The target is an MmcQ/YjbR family DNA-binding protein from Rhodococcus.

Target sequence: MAHPVRFDDDDALLRRVRELALGFPGAAEKVSHGRPQFFTTKTFAVYGATVKGDHHSSRWARSLQFLPDPDEHDALVGDTRFFVPAYWGPAGWLGLDLTVAEPDWDEVRELIDMSYRRTATRRLVAELDARS

Starting minibinder sequence: PETAREKLSKMSREEVRRFALENGKDPDEAAVGVRRALGFSSAEEAQEVMMVLMDLFGEDELAALFD

Predicted complex (target, then binder):
Amino acid sequence: MAHPVRFDDDDALLRRVRELALGFPGAAEKVSHGRPQFFTTKTFAVYGATVKGDHHSSRWARSLQFLPDPDEHDALVGDTRFFVPAYWGPAGWLGLDLTVAEPDWDEVRELIDMSYRRTATRRLVAELDARS
Amino acid sequence: PETAREKLSKMSREEVRRFALENGKDPDEAAVGVRRALGFSSAEEAQEVMMVLMDLFGEDELAALFD
């Protein structure tokens, strides 16, 4: 089944997220279920998110979905910029709404890094560590 | 061993629809419930089921199942 496109390729926030995500070892991009996904063997970041119970809403169209460490999950959700997305939430993923305030791109990079380390192979993580 | 995606691929679209309805009251609950009914336990396997449901029905039909 073809999925409607849920992003604008000209979106400046998407371009910044893409630049950060594709900088990680072995990272590639695909469009899945209408949204850009960044992956190695597994997806580690998604641009845009669906509102649970209201899939027509564009409220979180300009957001970052990522997989946090489990012990950080509740603390992050306590900040109003973060939310639990539809579909990915049950697996422990969170979203960060990039439109609430000017994004802190160092923070965004750290969130992607955390998600990457939880999803990528040990070899790729070692390659990431060797770059520093 | 057979994955959740492989088990679901052996069912008709209508069988999967009915299976989802029997196992949750929204798409997220249904994915978790179907994963459990197929004999799986991990969050990653629930995500795999969720992606299969999205592939089969899309968001409009999937939301309409639970209206």

Every structure and binding outcome here is predicted by computation, and none is measured.

Is D28W good or bad for binding? In the starting design, our first parent sequence, D28 of helix 3 forms a salt bridge with target K52, hydrogen-bonds to the backbone of target Y87 and rests against target P90.

Bad: predicted binding falls sharply, and the variant cannot be reliably placed on the target. Tryptophan probably fails because it puts a bulky, uncharged ring where a small carboxylate satisfies two polar partners.

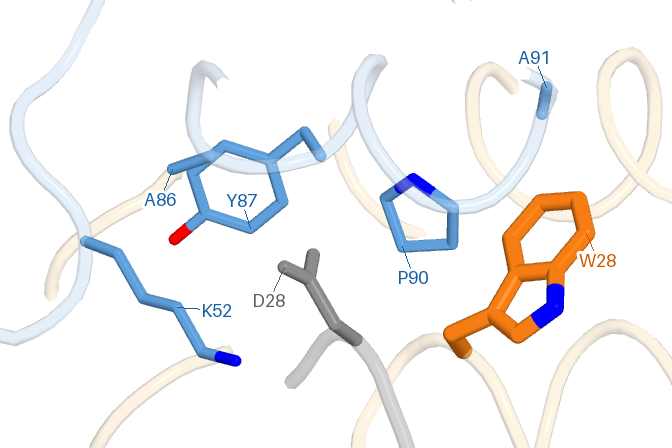
D28W, with the old side chain in gray, the new one in orange and target residues, including K52, Y87 and P90, in blue. In every panel, a dashed line is a polar contact in that particular model; some don't hold up in repeat predictions, and the text doesn't count them.

Would you label M54Y a gain, a loss or neutral for binding? Binder M54, in helix 4, lies against target H33 and Y87.

A large predicted loss, with no dependable bound structure. A flexible methionine may fit among these rings in a way that a broad, rigid tyrosine cannot.

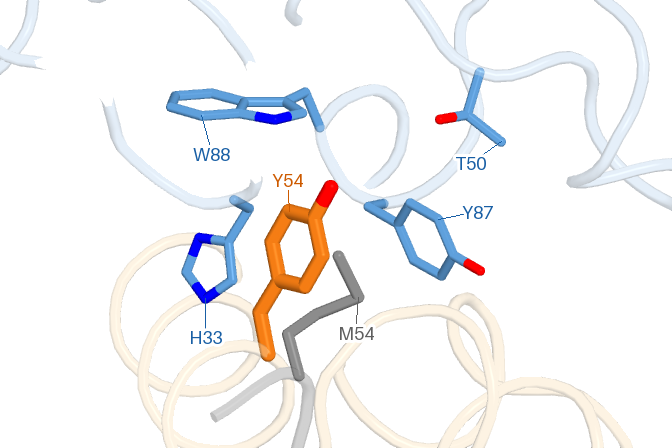
M54Y beside target H33, T50, Y87 and W88.

How about M50I: good idea or bad idea? M50, also in helix 4, leans on target Y87.

Bad idea; modelled binding drops. I50 still meets that tyrosine, but a salt bridge between binder D26 and target K52 disappears. The shorter, branched side chain may seat the binder a little differently.

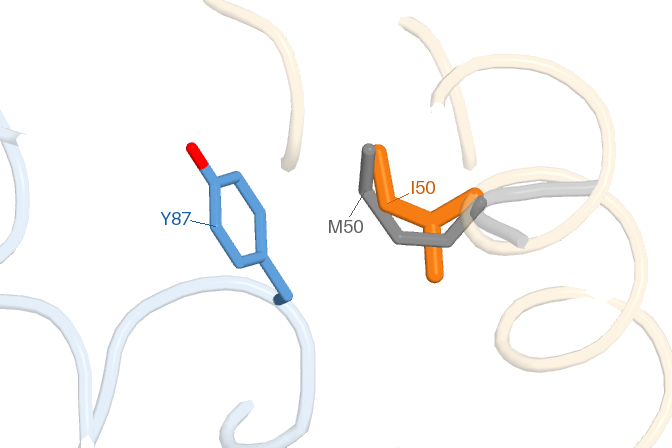
M50I next to target Y87.

Is A43L+E59K good or bad for binding? A43 in helix 4 touches target A91. E59 in helix 5 has several target partners: a salt bridge to R6, hydrogen bonds to T50 and Y87, and close contact with H55 and Y87.

Very bad, by prediction, and no convincing complex forms. Placing a positive charge beside target R6 is the likely cause, though the larger side chain at binder position 43 could contribute.

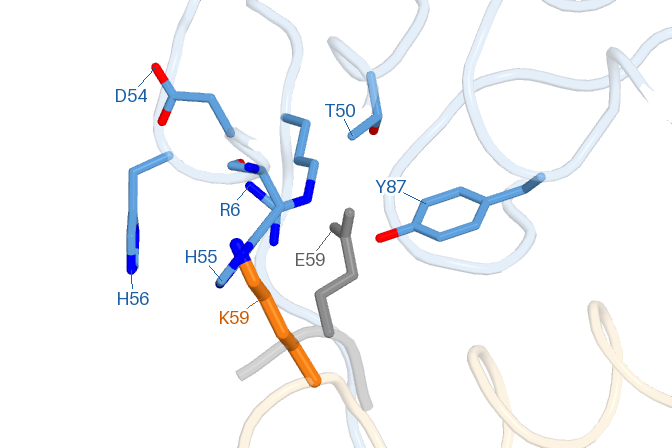
E59K, with the variant laid onto the parent's pose, near target R6, T50, H55 and Y87.

Gain, loss or neutral: what would you call R35A+G58P? R35 in helix 3 has no lasting contact with the target, while G58, in the loop before helix 5, grazes target M1 and H3.

A predicted gain, and this becomes the parent sequence. P58 settles against target M1. Binder M54 now contacts target H3 and makes a backbone hydrogen bond with it, and binder D60 adds a hydrogen bond to target H56, although binder D26 loses its salt bridge. Proline plausibly stiffens the loop in a useful shape, but its effect cannot be separated from that of R35A.

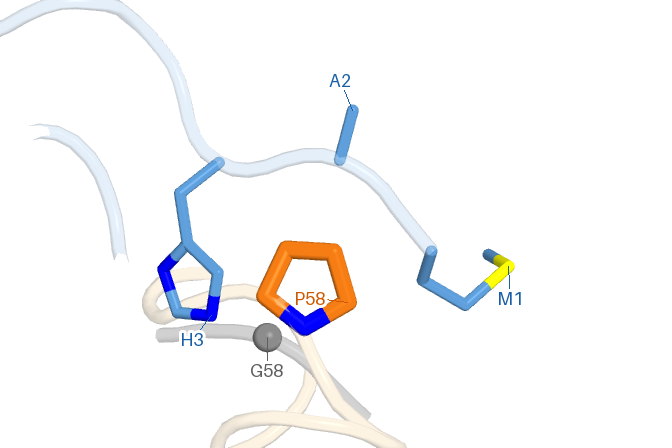
G58P alongside target M1, A2 and H3.

Is F57L+E61A a good idea or a bad one? The binder's loop residue F57 only brushes target H3, and E61 in helix 5 only brushes target M1.

A bad one; expected binding plunges, leaving no trustworthy pose. Such faint contacts do not explain the drop. One or both residues may help shape the binder around its loop.

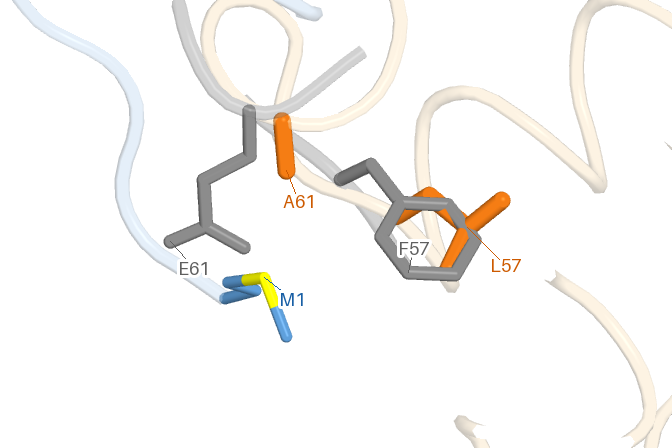
F57L+E61A with target M1.

Good or bad for binding: L65I? L65 sits in helix 5 and makes no consistent contact with the target.

Good, according to the prediction, so I65 joins the parent sequence. It makes no regular target contact either, and the interface offers no explanation. A change in the binder's own packing is possible.

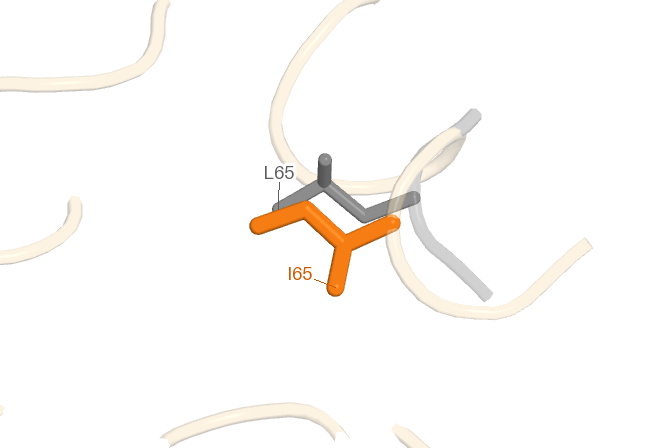
L65I, with no target residue near enough to be drawn.

How would you label M50A: gain, loss or neutral? In the parent sequence, M50 still lies against target Y87.

A loss in computed binding. Alanine hardly reaches the ring. Taken with M50I, this suggests that the site favors methionine's length and flexibility.

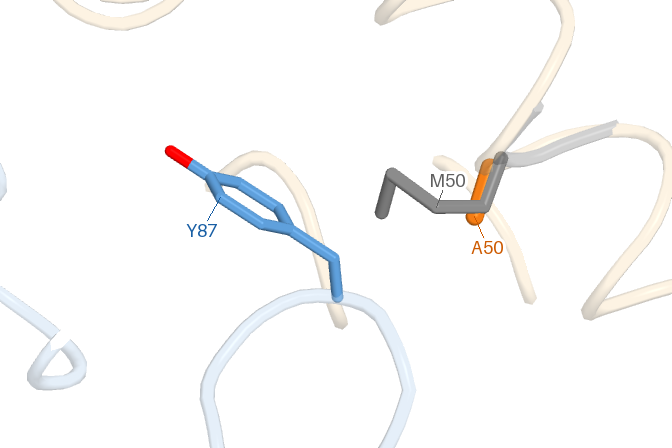
M50A and target Y87.

And F19L, good idea or bad? F19 belongs to binder helix 2 and has no stable partner on the target.

Neither, really. Predicted binding holds about steady, and the parent sequence keeps F19. Leucine also stays off the target, and presumably serves about as well within the binder.

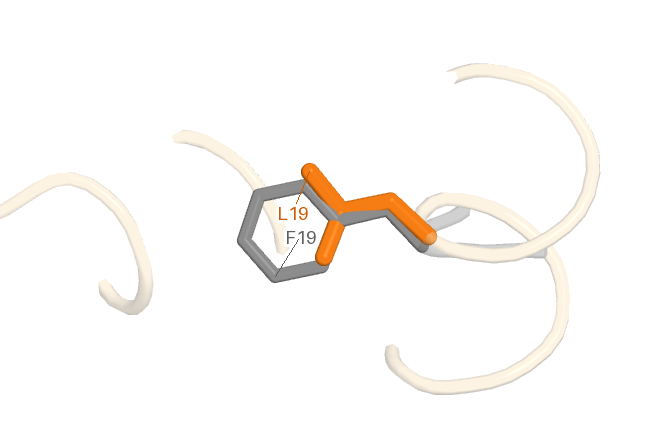
F19L, with no target residue within drawing range.

Is D26N+M54A good or bad for binding? The binder's loop residue D26 now only skims target K52. Binder M54 nestles against target H3, H33 and Y87, with a backbone hydrogen bond to H3.

Bad, by a wide predicted margin, and the binder finds no clear position on the target. Alanine probably leaves a gap among the three rings, though removing the charge of D26 may also matter.

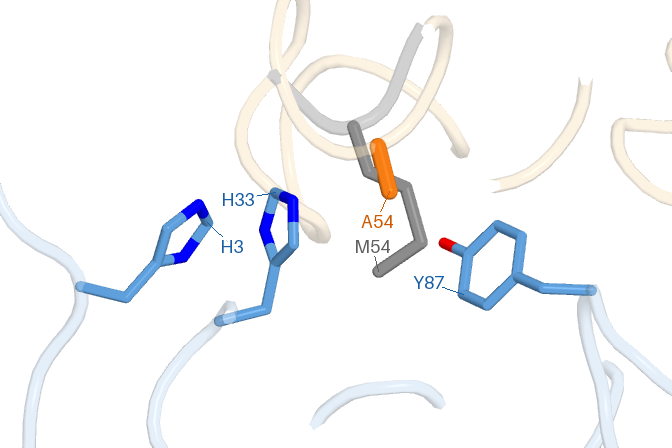
M54A among target H3, H33 and Y87.

Does D55N+E59Q count as a gain, a loss or neutral? D55 in helix 4 hydrogen-bonds to target H33, and binder E59 holds its polar network with target R6, T50 and Y87.

A large loss in modelled binding. N55 keeps its hydrogen bond. Q59 still touches target H55 and Y87, but trades the salt bridge for a hydrogen bond to R6 and loses the bonds to T50 and Y87. Binder M51 also stops packing against target H33, as does binder M54 against target H3. The contacts point toward a need for charge at position 59, although both acids change together.

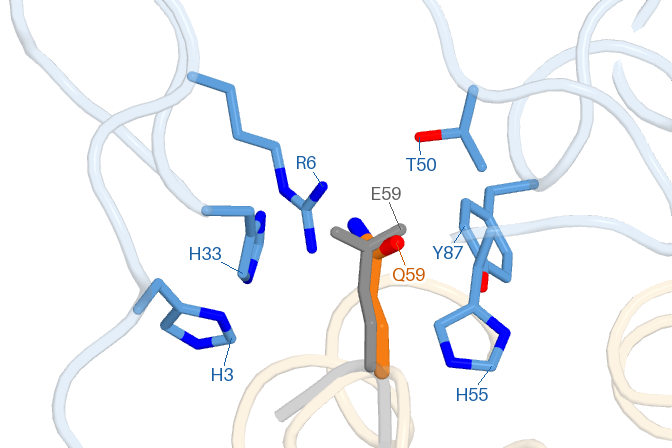
E59Q surrounded by target R6, T50, H55 and Y87.

Would D28K+E61A be a good idea or a bad idea? Binder D28 engages target K52, P90 and the Y87 backbone, whereas binder E61 just reaches target M1.

Bad idea; predicted affinity falls steeply, with no credible complex. Lysine would likely repel target K52. Still, E61A has now appeared in two poor variants, so it cannot be assumed harmless.

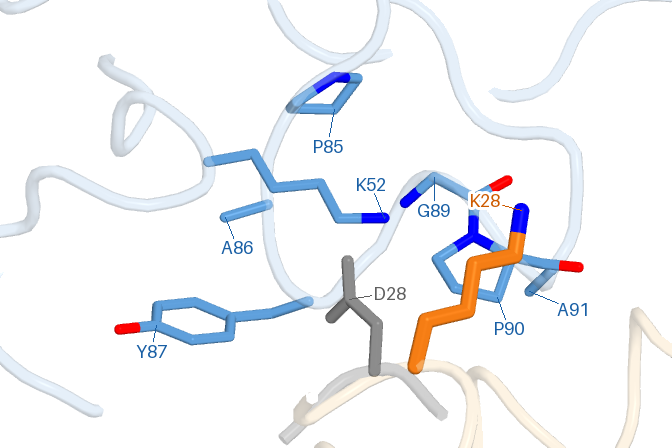
D28K, with the variant overlaid on the parent's pose, near target K52, Y87 and P90.

Good or bad for binding: Q47D+E59L? Q47 in helix 4 rests on target W88 and A91, and binder E59 pairs with target R6 while bonding to T50 and Y87.

Very bad in the prediction, which yields no reliable arrangement of the two proteins. Leucine cannot make glutamate's polar bonds, and aspartate brings a shorter, charged side chain to the target's tryptophan. Either could be responsible.

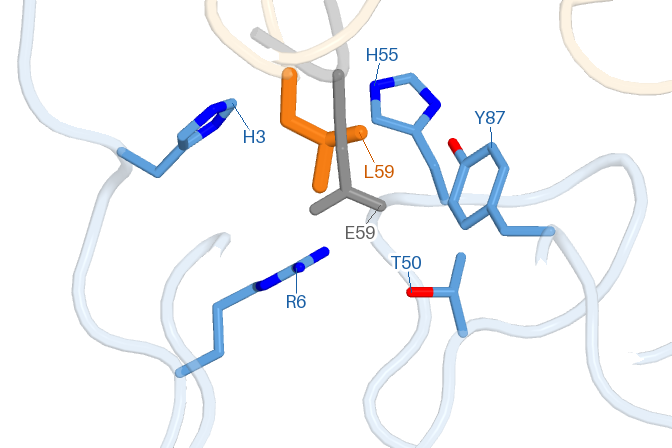
E59L facing target R6, T50, H55 and Y87.

Which label suits M51F+P58G: gain, loss or neutral? M51 in helix 4 contacts target H33 and W88, and binder P58 sits against target M1 and A2.

A predicted loss. F51 retains both partners, but G58 scarcely meets target M1. Binder M54 loses its packing and backbone bond with target H3, and binder P27 comes away from target Y87. The H3 contacts arrive and leave with proline, which supports a role in organizing the loop, though neither trial changes position 58 alone.

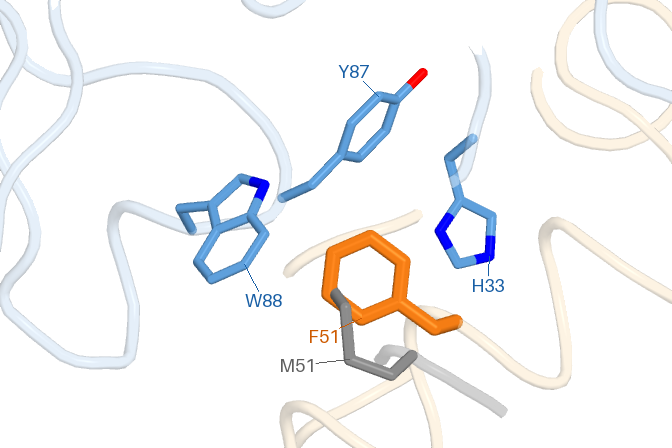
M51F near target H33, Y87 and W88.

What about M50Q+E61S, good idea or bad? Binder M50 presses on target Y87, and binder E61 has only a glancing contact with target M1.

Bad idea; computed binding drops a long way. Q50 stays against target Y87 and adds a hydrogen bond to its backbone, while S61 has no regular partner. Binder E59 gains packing with target R6 and T50, and binder A63 with target H55. However, E59 loses its hydrogen bond to target Y87, and binder M54 its packing with target H3. The new contacts may not repay these losses or the cost of burying a polar amide, and E61S may share the blame.

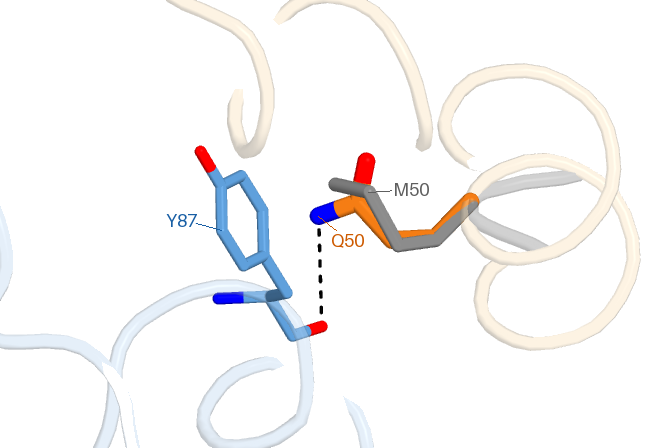
M50Q beside target Y87.

Is V32I+M54L good or bad for binding? V32 in helix 3 lightly touches target P90, and binder M54 lies among target H3, H33 and Y87.

Good: predicted binding improves, and both substitutions enter the parent sequence. I32 remains at the fringe of target P90, and L54 keeps all of methionine's partners and the backbone bond to target H3. Unchanged contacts cannot explain the gain, which might come from a snugger fit or a steadier helix through either substitution.

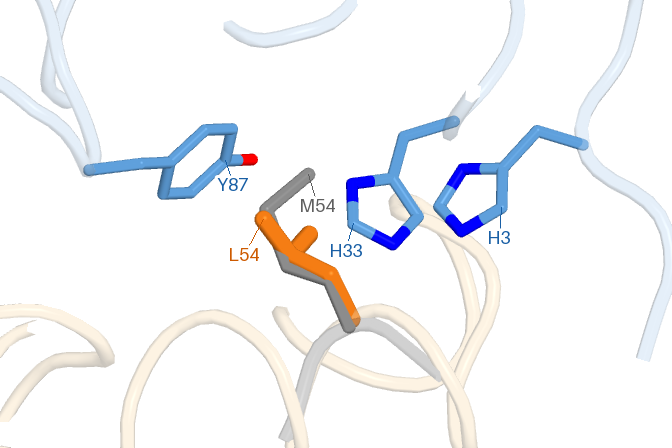
M54L with target H3, H33 and Y87.

Would you call L54Y a gain, a loss or neutral? Binder L54 contacts target H3, H33 and Y87 and has the backbone bond to H3.

A large predicted loss. Y54 keeps those contacts and even adds a backbone hydrogen bond with target H33, so the contacts alone do not account for it. As with M54Y, the large ring or its hydroxyl probably suits this space poorly.

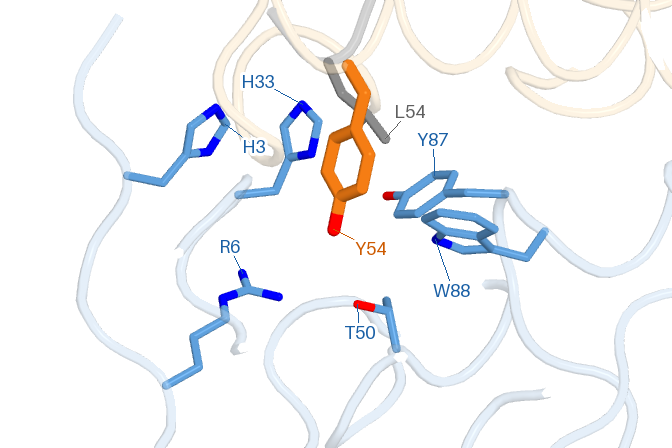
L54Y amid target H3, H33, Y87 and W88.

Is Q47S+L54M a good idea or a bad idea? Binder Q47 lies against target W88 and A91, and binder L54 against target H3, H33 and Y87.

Bad idea; expected binding falls heavily, and no well-defined complex remains. Since earlier parent sequences accommodate M54, suspicion falls on serine being too short to cover target W88 and A91, but Q47S is not tested alone.

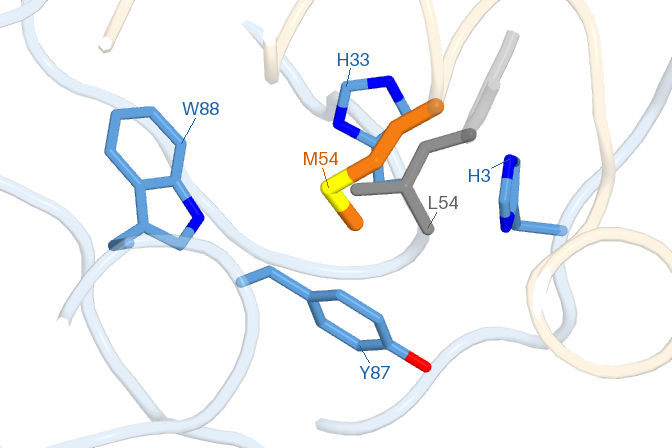
L54M near target H3, H33, Y87 and W88.

The best design overall carries V32I+R35A+M54L+G58P+L65I. It is predicted to bind far better than the starting design, and its interface is modelled with confidence.

Final sequence: PETAREKLSKMSREEVRRFALENGKDPDEAAIGVARALGFSSAEEAQEVMMVLLDLFPEDELAAIFD

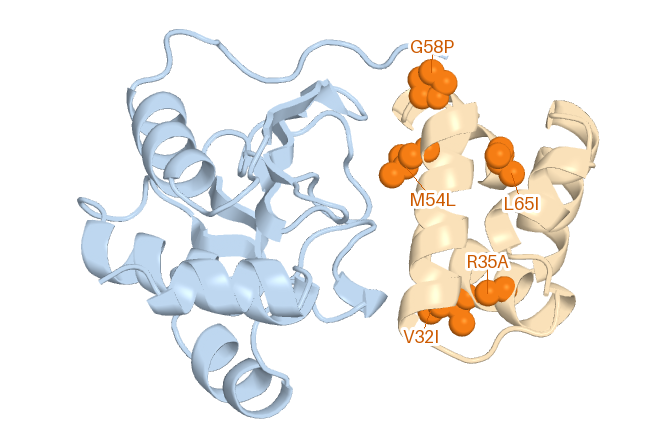
The whole final complex, with the target in pale blue, the binder in pale orange and the side chains that differ from the start as orange spheres.

Against this target, the predictions favor a binder with a largely aliphatic helix face bordered by acidic residues. On helix 4, M50, M51 and L54 cover the target's H3, H33, Y87 and W88, and Q47 extends that surface over target W88 and A91. Methionine is preferred at 50 and a medium-sized aliphatic side chain at 54. Around this patch, binder D28, E44 and E59 pair with target K52, K42 and R6 respectively, while binder D55 hydrogen-bonds to target H33 and binder D60 to target H55 and H56. The case for E44 and D60 rests on contacts alone, since neither is varied.

The predictions also favor proline at binder position 58, against the target's N-terminus and adopted together with A35, as well as I32 alongside L54, and isoleucine at 65. They disfavor tyrosine at 54 and shorter side chains at 50. On evidence partly or wholly from paired substitutions, they also argue against removing or reversing the charge at 28 or 59, shortening 47 or 54, and assuming that F57 and E61 are free to change because they touch the target so lightly.